Designing a nanobody against a bacterial glutaredoxin family protein

An aspartate sits in a loop of this bacterial glutaredoxin family protein, and in the starting model a nanobody surrounded it with a lysine, an arginine, a threonine and aromatic rings. All structures and binding outcomes here were predicted by computer, and none came from an experiment.

Target sequence: MDIRSVSGEDRGDVFLYALSTCVWCKKTKALLNELGVAYRYLDVDLVGPGEREAVMREVARWNPQRNFPTLVIDGQRVIIGFKPEQIKEALGR

Starting nanobody: QVQLQESGGGLVQPGGSLRLSCAASGSVSSIDKSGWYRQPPGKQREWVATIANDGKTYYADSVKGRFAISRDNAKNTVYLQMNDLKPEDTAVYYCNARTIIFSSWGQGTQVTVSS

A model of the two together, with the target as the first chain:
């Protein structure tokens, strides 16, 4: 499983489901990097065939429409799509 | 797989103190970071504090200077010392353990700050 960790200031459990080719996913990563927060992400399109179904089932638990980006904060809050004001509010201190 | 059990919640007056405990069992050597979160009534769960494997600690602005996270590796237990408690600290407090791949949550312990 190719989960990546990005260094930064820890502000809780921040996990991003993304596609490696998605423009809005890239913008979300760029915003998280600009905010300087630590997060983990998975580029779902790059997982192996044996892992794809389990990963998509996990995405669907958070976001039934299975679209990207899907950002999960603190194991509960879900932000779907590139929503910079919601992301800043959730992760700004 | 990591199992977490919180304890130490209760009713306390404003200005009081409580210490929460989170005992971890299972694959505890895989834990990268441990933390405390809280869910106030009618609100979303919010991050409170983190302690990383290297001992670095991080706090939400709302609790800096009042709360302290610590860890006892011999007991696989993480603590949250809460001082100068305020009514807005009333919440269910959840312990969390993160590995690189997974995140595990306890069932929560209620903290109520009220006169």
């Amino acid at each position: 499983m190719d989960i990546r960790s990005v260094s930064g200031e820890d502000r809780g459990d921040v996990f991003l489901y993304a596609l490696s080719t998605c423009v809005w996913c890239k913008k979300t990563k760029a915003l998280l990097n600009e905010l300087g927060v630590a997060y983990r992400y998975l580029d779902v399109d790059l997982v192996g065939p044996g892992e794809r179904e389990a990963v998509m089932r996990e995405v669907a638990r958070w976001n039934p429409q299975r679209n990207f980006p899907t950002l999960v904060i603190d194991g509960q809050r879900v932000i779907i799509g590139f929503k910079p004001e919601q992301i800043k509010e959730a992760l700004g201190r | 797989q990591v199992q977490l059990q919180e304890s130490g919640g209760g009713l306390v007056q404003p200005g009081g103190s409580l210490r929460l405990s989170c005992a971890a069992s299972g694959s505890v050597s895989s834990i990268d970071k441990s933390g405390w979160y809280r869910q106030p009534p009618g609100k979303q769960r919010e991050w409170v504090a983190t302690i990383a494997n290297d001992g670095k600690t991080y706090y939400a602005d709302s609790v800096k200077g009042r709360f302290a996270i610590s860890r006892d590796n011999a007991k696989n237990t993480v603590y949250l010392q809460m001082n100068d408690l305020k009514p807005e600290d009333t919440a269910v407090y959840y312990c969390n353990a993160r590995t690189i791949i997974f995140s595990s949550w306890g069932q929560g312990t209620q903290v109520t700050v009220s006169s």

Numbering is sequential along each chain and follows no antibody scheme. The aspartate, target D10, formed salt bridges with nanobody K33 in CDR1 and R98 in CDR3, and a hydrogen bond with T50 in CDR2. CDR3 also reached target I3, D13 and R40. The nanobody's framework residues Y37, Q39, Q44, R45, W47 and W105 together covered target D10 to D13 and D74 to R77. Each trial mutated the incumbent, the best nanobody so far.

Trial 1. With K33→L, T50→L and I101→L, predicted affinity fell sharply. Nanobody K33 and T50 had bonded to target D10, while I101 had rested against target I3. No reliable pose emerged, but leucine offers a carboxylate neither charge nor a hydrogen bond, a plausible reason for the loss.

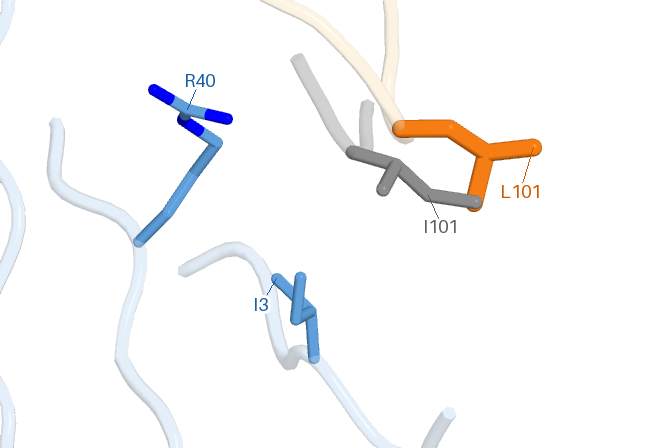
I101→L near target I3 and R40, overlaid on the earlier pose, with the old side chain gray, the new one orange and target residues blue. Throughout, dashed lines are the polar contacts of just the one model drawn; the description keeps to bonds found in a majority of the models.

Trial 2. K33→M, Y58→F and I100→L were predicted to weaken binding greatly. Methionine removed a positive charge beside target D10, and phenylalanine dropped the hydroxyl from a CDR2 ring lying against target E9 and D10. Nanobody I100 had bonded to target R40 through its backbone, but the new pose was too uncertain to say whether that survived.

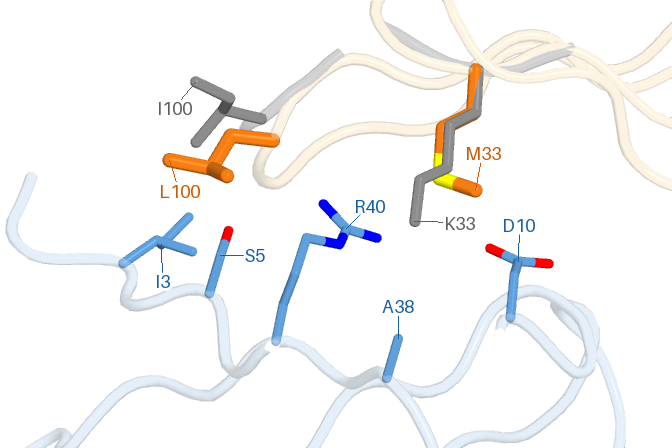
I100→L and K33→M on the earlier pose, with target I3, S5, D10, A38 and R40.

Trial 3. A variant carrying Y58→I, T99→I and F102→V was predicted to bind far more weakly, and could not be placed with confidence. Nanobody T99 and F102 had only grazed target R40, so losing the ring against target E9 and D10 is a reasonable suspect, though it was not isolated.

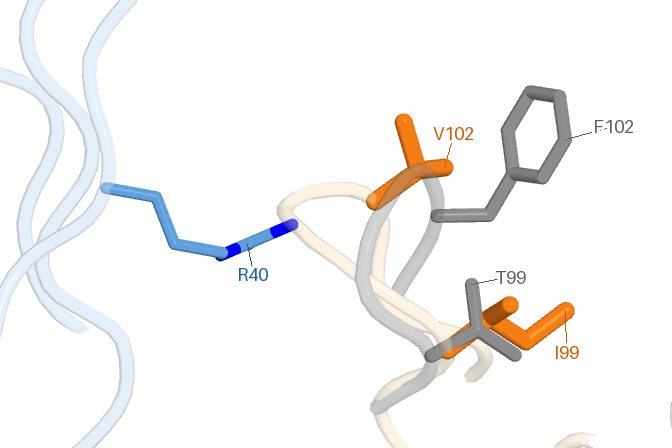
F102→V and T99→I on the earlier pose, beside target R40.

Trial 4. Changing CDR3 with I100→Y, I101→E and F102→Q decreased predicted affinity steeply. Position 100 traded its backbone hydrogen bond to target R40 for packing and a hydrogen bond at target I3. The glutamate only brushed target R40, and the glutamine found no steady partner. Framework R45 and W105 also lost contacts with target G75, suggesting a disturbance beyond the loop.

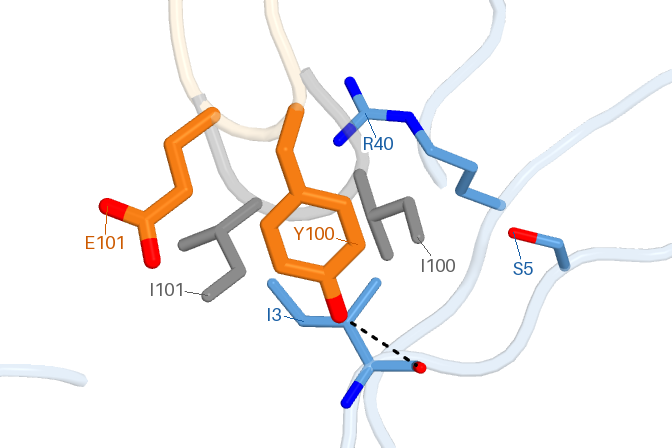
I100→Y and I101→E with target I3, S5 and R40.

Trial 5. Y58→N, I101→N and F102→N were expected to hurt badly. Nanobody N58 still lay against target D10 but no longer against E9, and the CDR3 asparagines made little or no contact. Nanobody R98 lost its salt bridge and sat near the like charge of target R40, while framework bonds to target D74 and G75 disappeared.

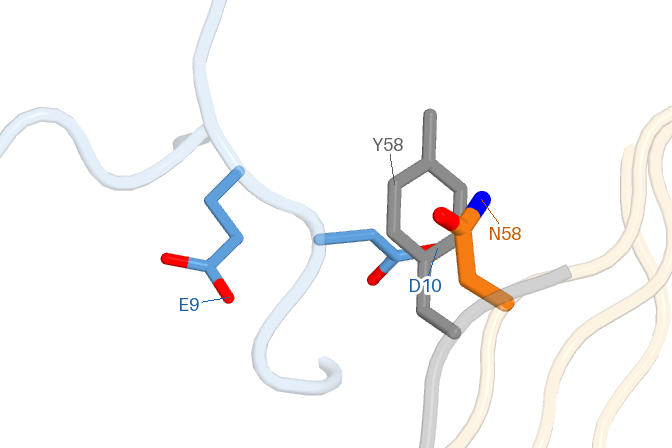
Y58→N with target E9 and D10.

Trial 6. R98→N alone made predicted affinity fall a long way. The arginine had paired with target D10, hydrogen-bonded to the backbone of target G12 and leaned on target D13. There was no trustworthy new pose, but asparagine, short and neutral, probably could not do these jobs.

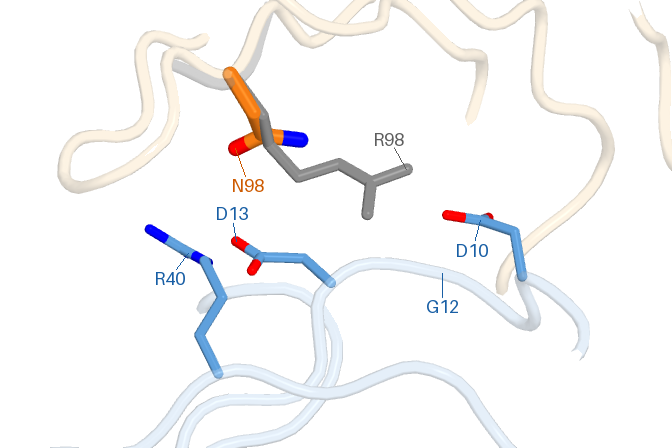
R98→N on the earlier pose, with target D10, G12, D13 and R40.

Trial 7. Together, R98→K, T99→Q and S103→W were predicted to weaken binding severely, leaving the pose unresolved. Lysine keeps the charge but lacks arginine's forked head, which had spanned target D10 and G12. Tryptophan put bulk where a small serine had hydrogen-bonded to target D13. Either could have contributed.

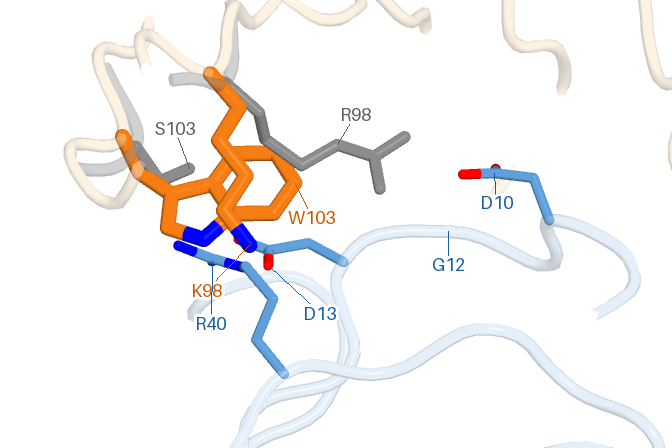
S103→W and R98→K on the earlier pose, with target D10, G12, D13 and R40.

Trial 8. After Y58→H, I101→M and S103→E, predicted affinity decreased greatly. The mutations altered side chains that had touched target E9, D10 and I3, and replaced a hydrogen-bond partner of target D13 with another acid. Repulsion is plausible, though no dependable pose showed it.

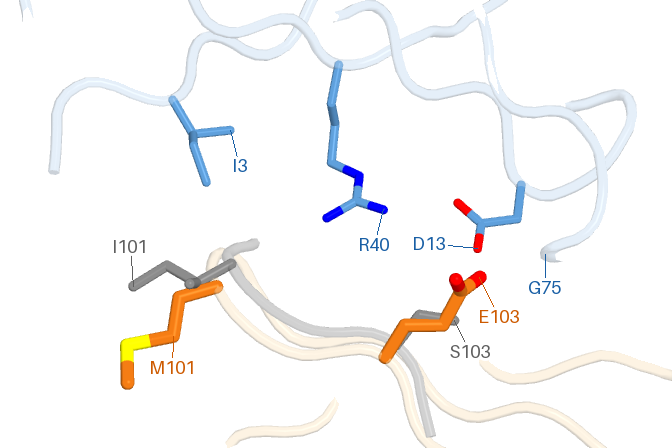
I101→M and S103→E on the earlier pose, with target I3, D13, R40 and G75.

Trial 9. The combination K33→Y, I101→N and F102→Y was predicted to bind much more weakly. It gave up a charge that had paired with target D10 and a hydrophobic side chain that had met target I3. Its new contacts were uncertain, and the starting design remained the incumbent.

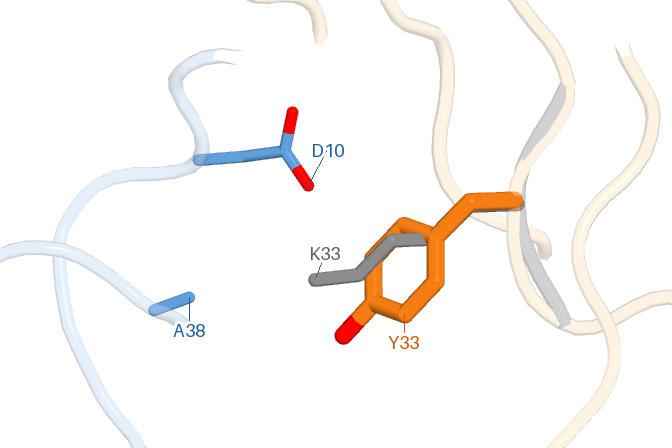
K33→Y on the earlier pose, with target D10 and A38.

Trial 10. With Y58→W alone, predicted affinity rose. Tryptophan kept the tyrosine's packing against target E9 and D10 and added a hydrogen bond to E9. A broad ring carrying a hydrogen-bond donor appears to suit this acidic loop. The variant became the incumbent.

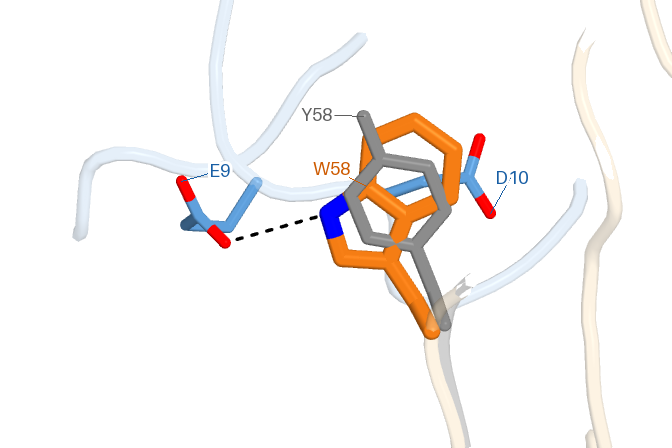
Y58→W with target E9 and D10.

Trial 11. K33→R was expected to hurt, and was not kept. Lysine and arginine both formed the salt bridge to target D10, so the contacts do not explain the difference.

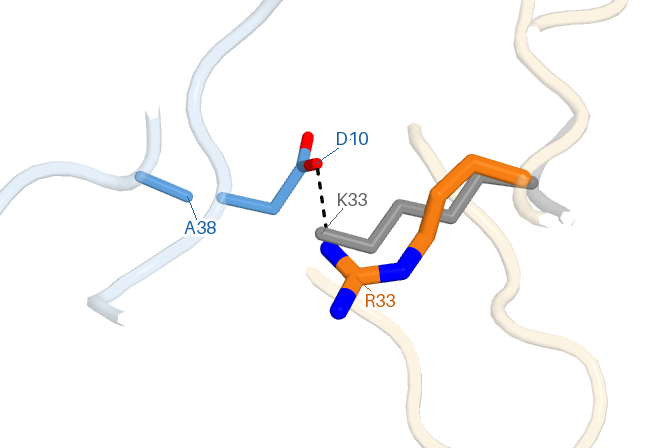
K33→R with target D10 and A38.

Trial 12. K33→R, this time with T57→I and I101→S, was predicted to strengthen binding. The salt bridge to target D10 persisted, CDR2 position 57 had no steady contact before or after, and serine only skimmed target I3 and R40 where isoleucine had packed against I3. Given trial 11, one or both companion mutations presumably made the difference, although the contacts do not show how. All three were carried forward.

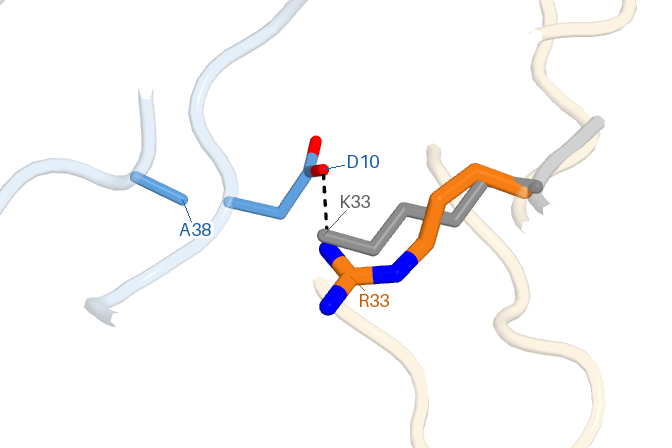
K33→R beside target D10 and A38.

Trial 13. R33→L, I100→Q and S101→D brought a steep fall in predicted affinity and no reliable pose. Leucine could not keep the salt bridge to target D10, as with every uncharged replacement tried there. The CDR3 mutations near target I3 and R40 may also have mattered.

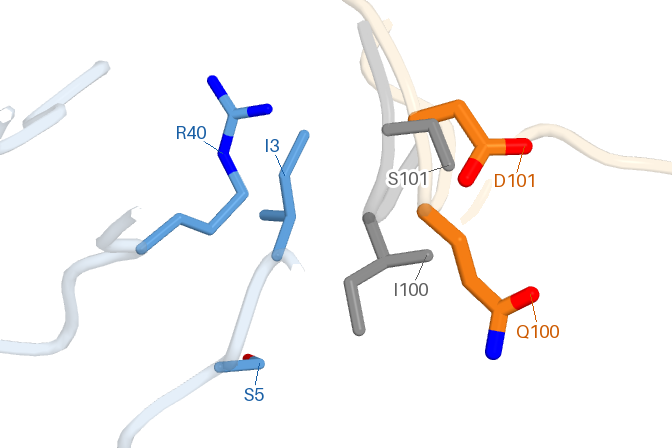
I100→Q and S101→D on the earlier pose, with target I3, S5 and R40.

Trial 14. With S34→T, N96→G and F102→Y, the nanobody was predicted to bind more tightly. Neither T34 in CDR1 nor G96 in CDR3 touched the target steadily. Position 102, formerly just grazing target R40, now made a backbone hydrogen bond to it, while nanobody I100 lost its own. Nanobody R33, R45 and R98 gained packing against target D10, D74 and R40, respectively. The loops may have settled differently, but no single mutation can be credited. This became the incumbent.

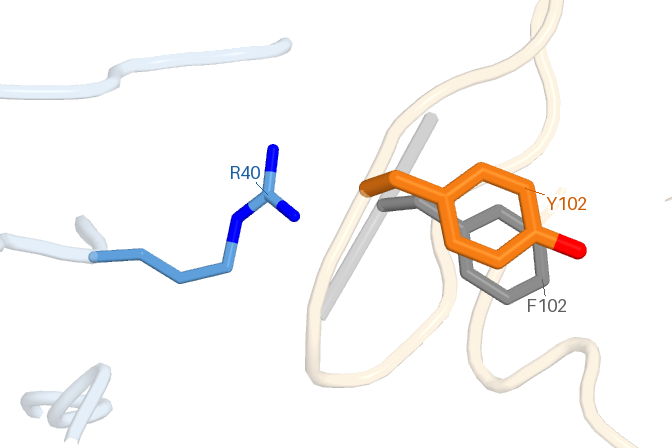
F102→Y with target R40.

Trial 15. W58→T decreased predicted affinity sharply. Threonine touched and hydrogen-bonded to target D10, but the bond to target E9 was gone. Nanobody R98 also lost its bonds to target D10 and G12 and lay near the positive target R40. The large ring may therefore help hold the surrounding network in place.

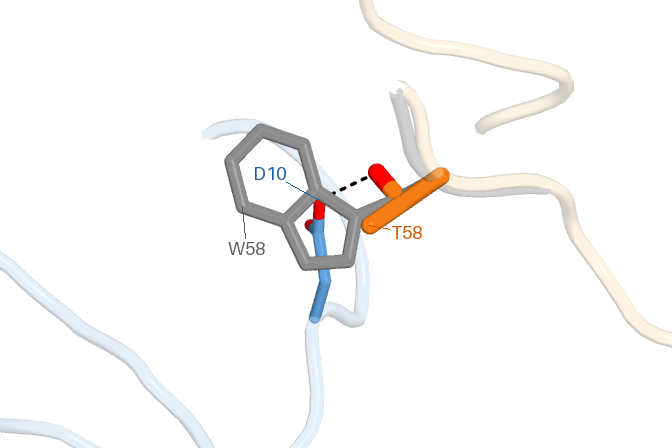
W58→T beside target D10, with the old nanobody overlaid on the new pose.

Trial 16. T50→K was predicted to weaken binding greatly. The threonine had fitted against target D10 and hydrogen-bonded to it. Lysine's charge complements an aspartate, but its length probably did not suit this crowded spot. The pose was too uncertain to confirm that.

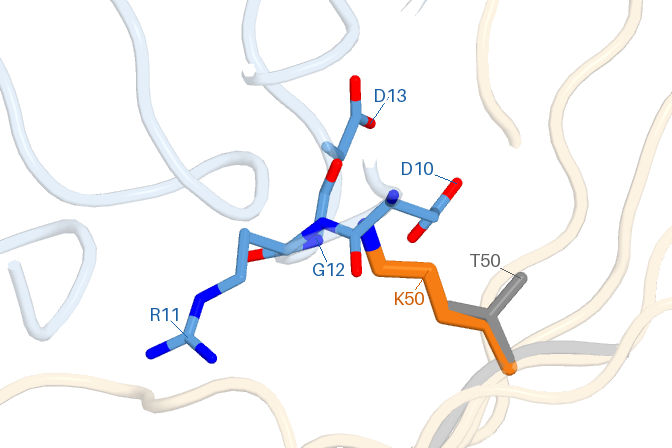
T50→K on the earlier pose, with target D10, R11, G12 and D13.

The best design came from trial 14 and carried K33→R, S34→T, T57→I, Y58→W, N96→G, I101→S and F102→Y. It was predicted to bind far more tightly than the start, with a confidently modelled interface.

Final nanobody: QVQLQESGGGLVQPGGSLRLSCAASGSVSSIDRTGWYRQPPGKQREWVATIANDGKIWYADSVKGRFAISRDNAKNTVYLQMNDLKPEDTAVYYCGARTISYSSWGQGTQVTVSS

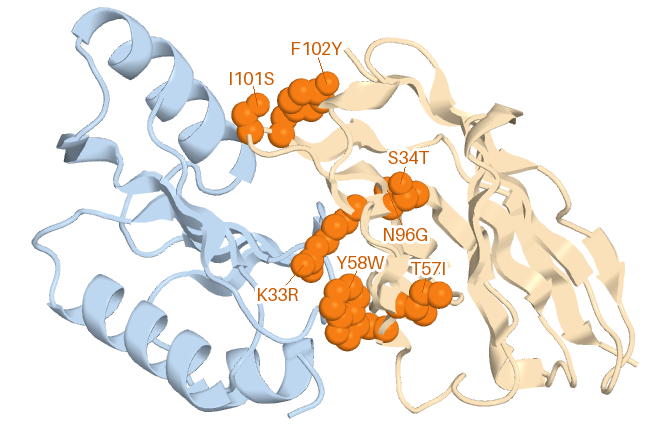
The whole final complex, with the target pale blue, the nanobody pale orange and side chains that differ from the start as orange spheres.

The predictions favor a binder built around target D10, with arginine at nanobody position 98, a positive side chain at 33 and a small hydrogen-bonding threonine at 50. Arginine at 33 was favored only alongside other mutations. At 58 they favor tryptophan, which lay against target D10 and bonded to E9. In the final model, CDR3 held target R40 through the backbones of T99 and Y102, while a small serine at 103 bonded to target D13 and R40. The framework contacts, including those with target D74 to R77, also carried the interface, though no substitutions were tested there.

The single mutations argue against asparagine at nanobody position 98, threonine at 58 and lysine at 50. Less directly, the combined ones argue against removing the charge at 33 or putting a bulky or acidic side chain at 103.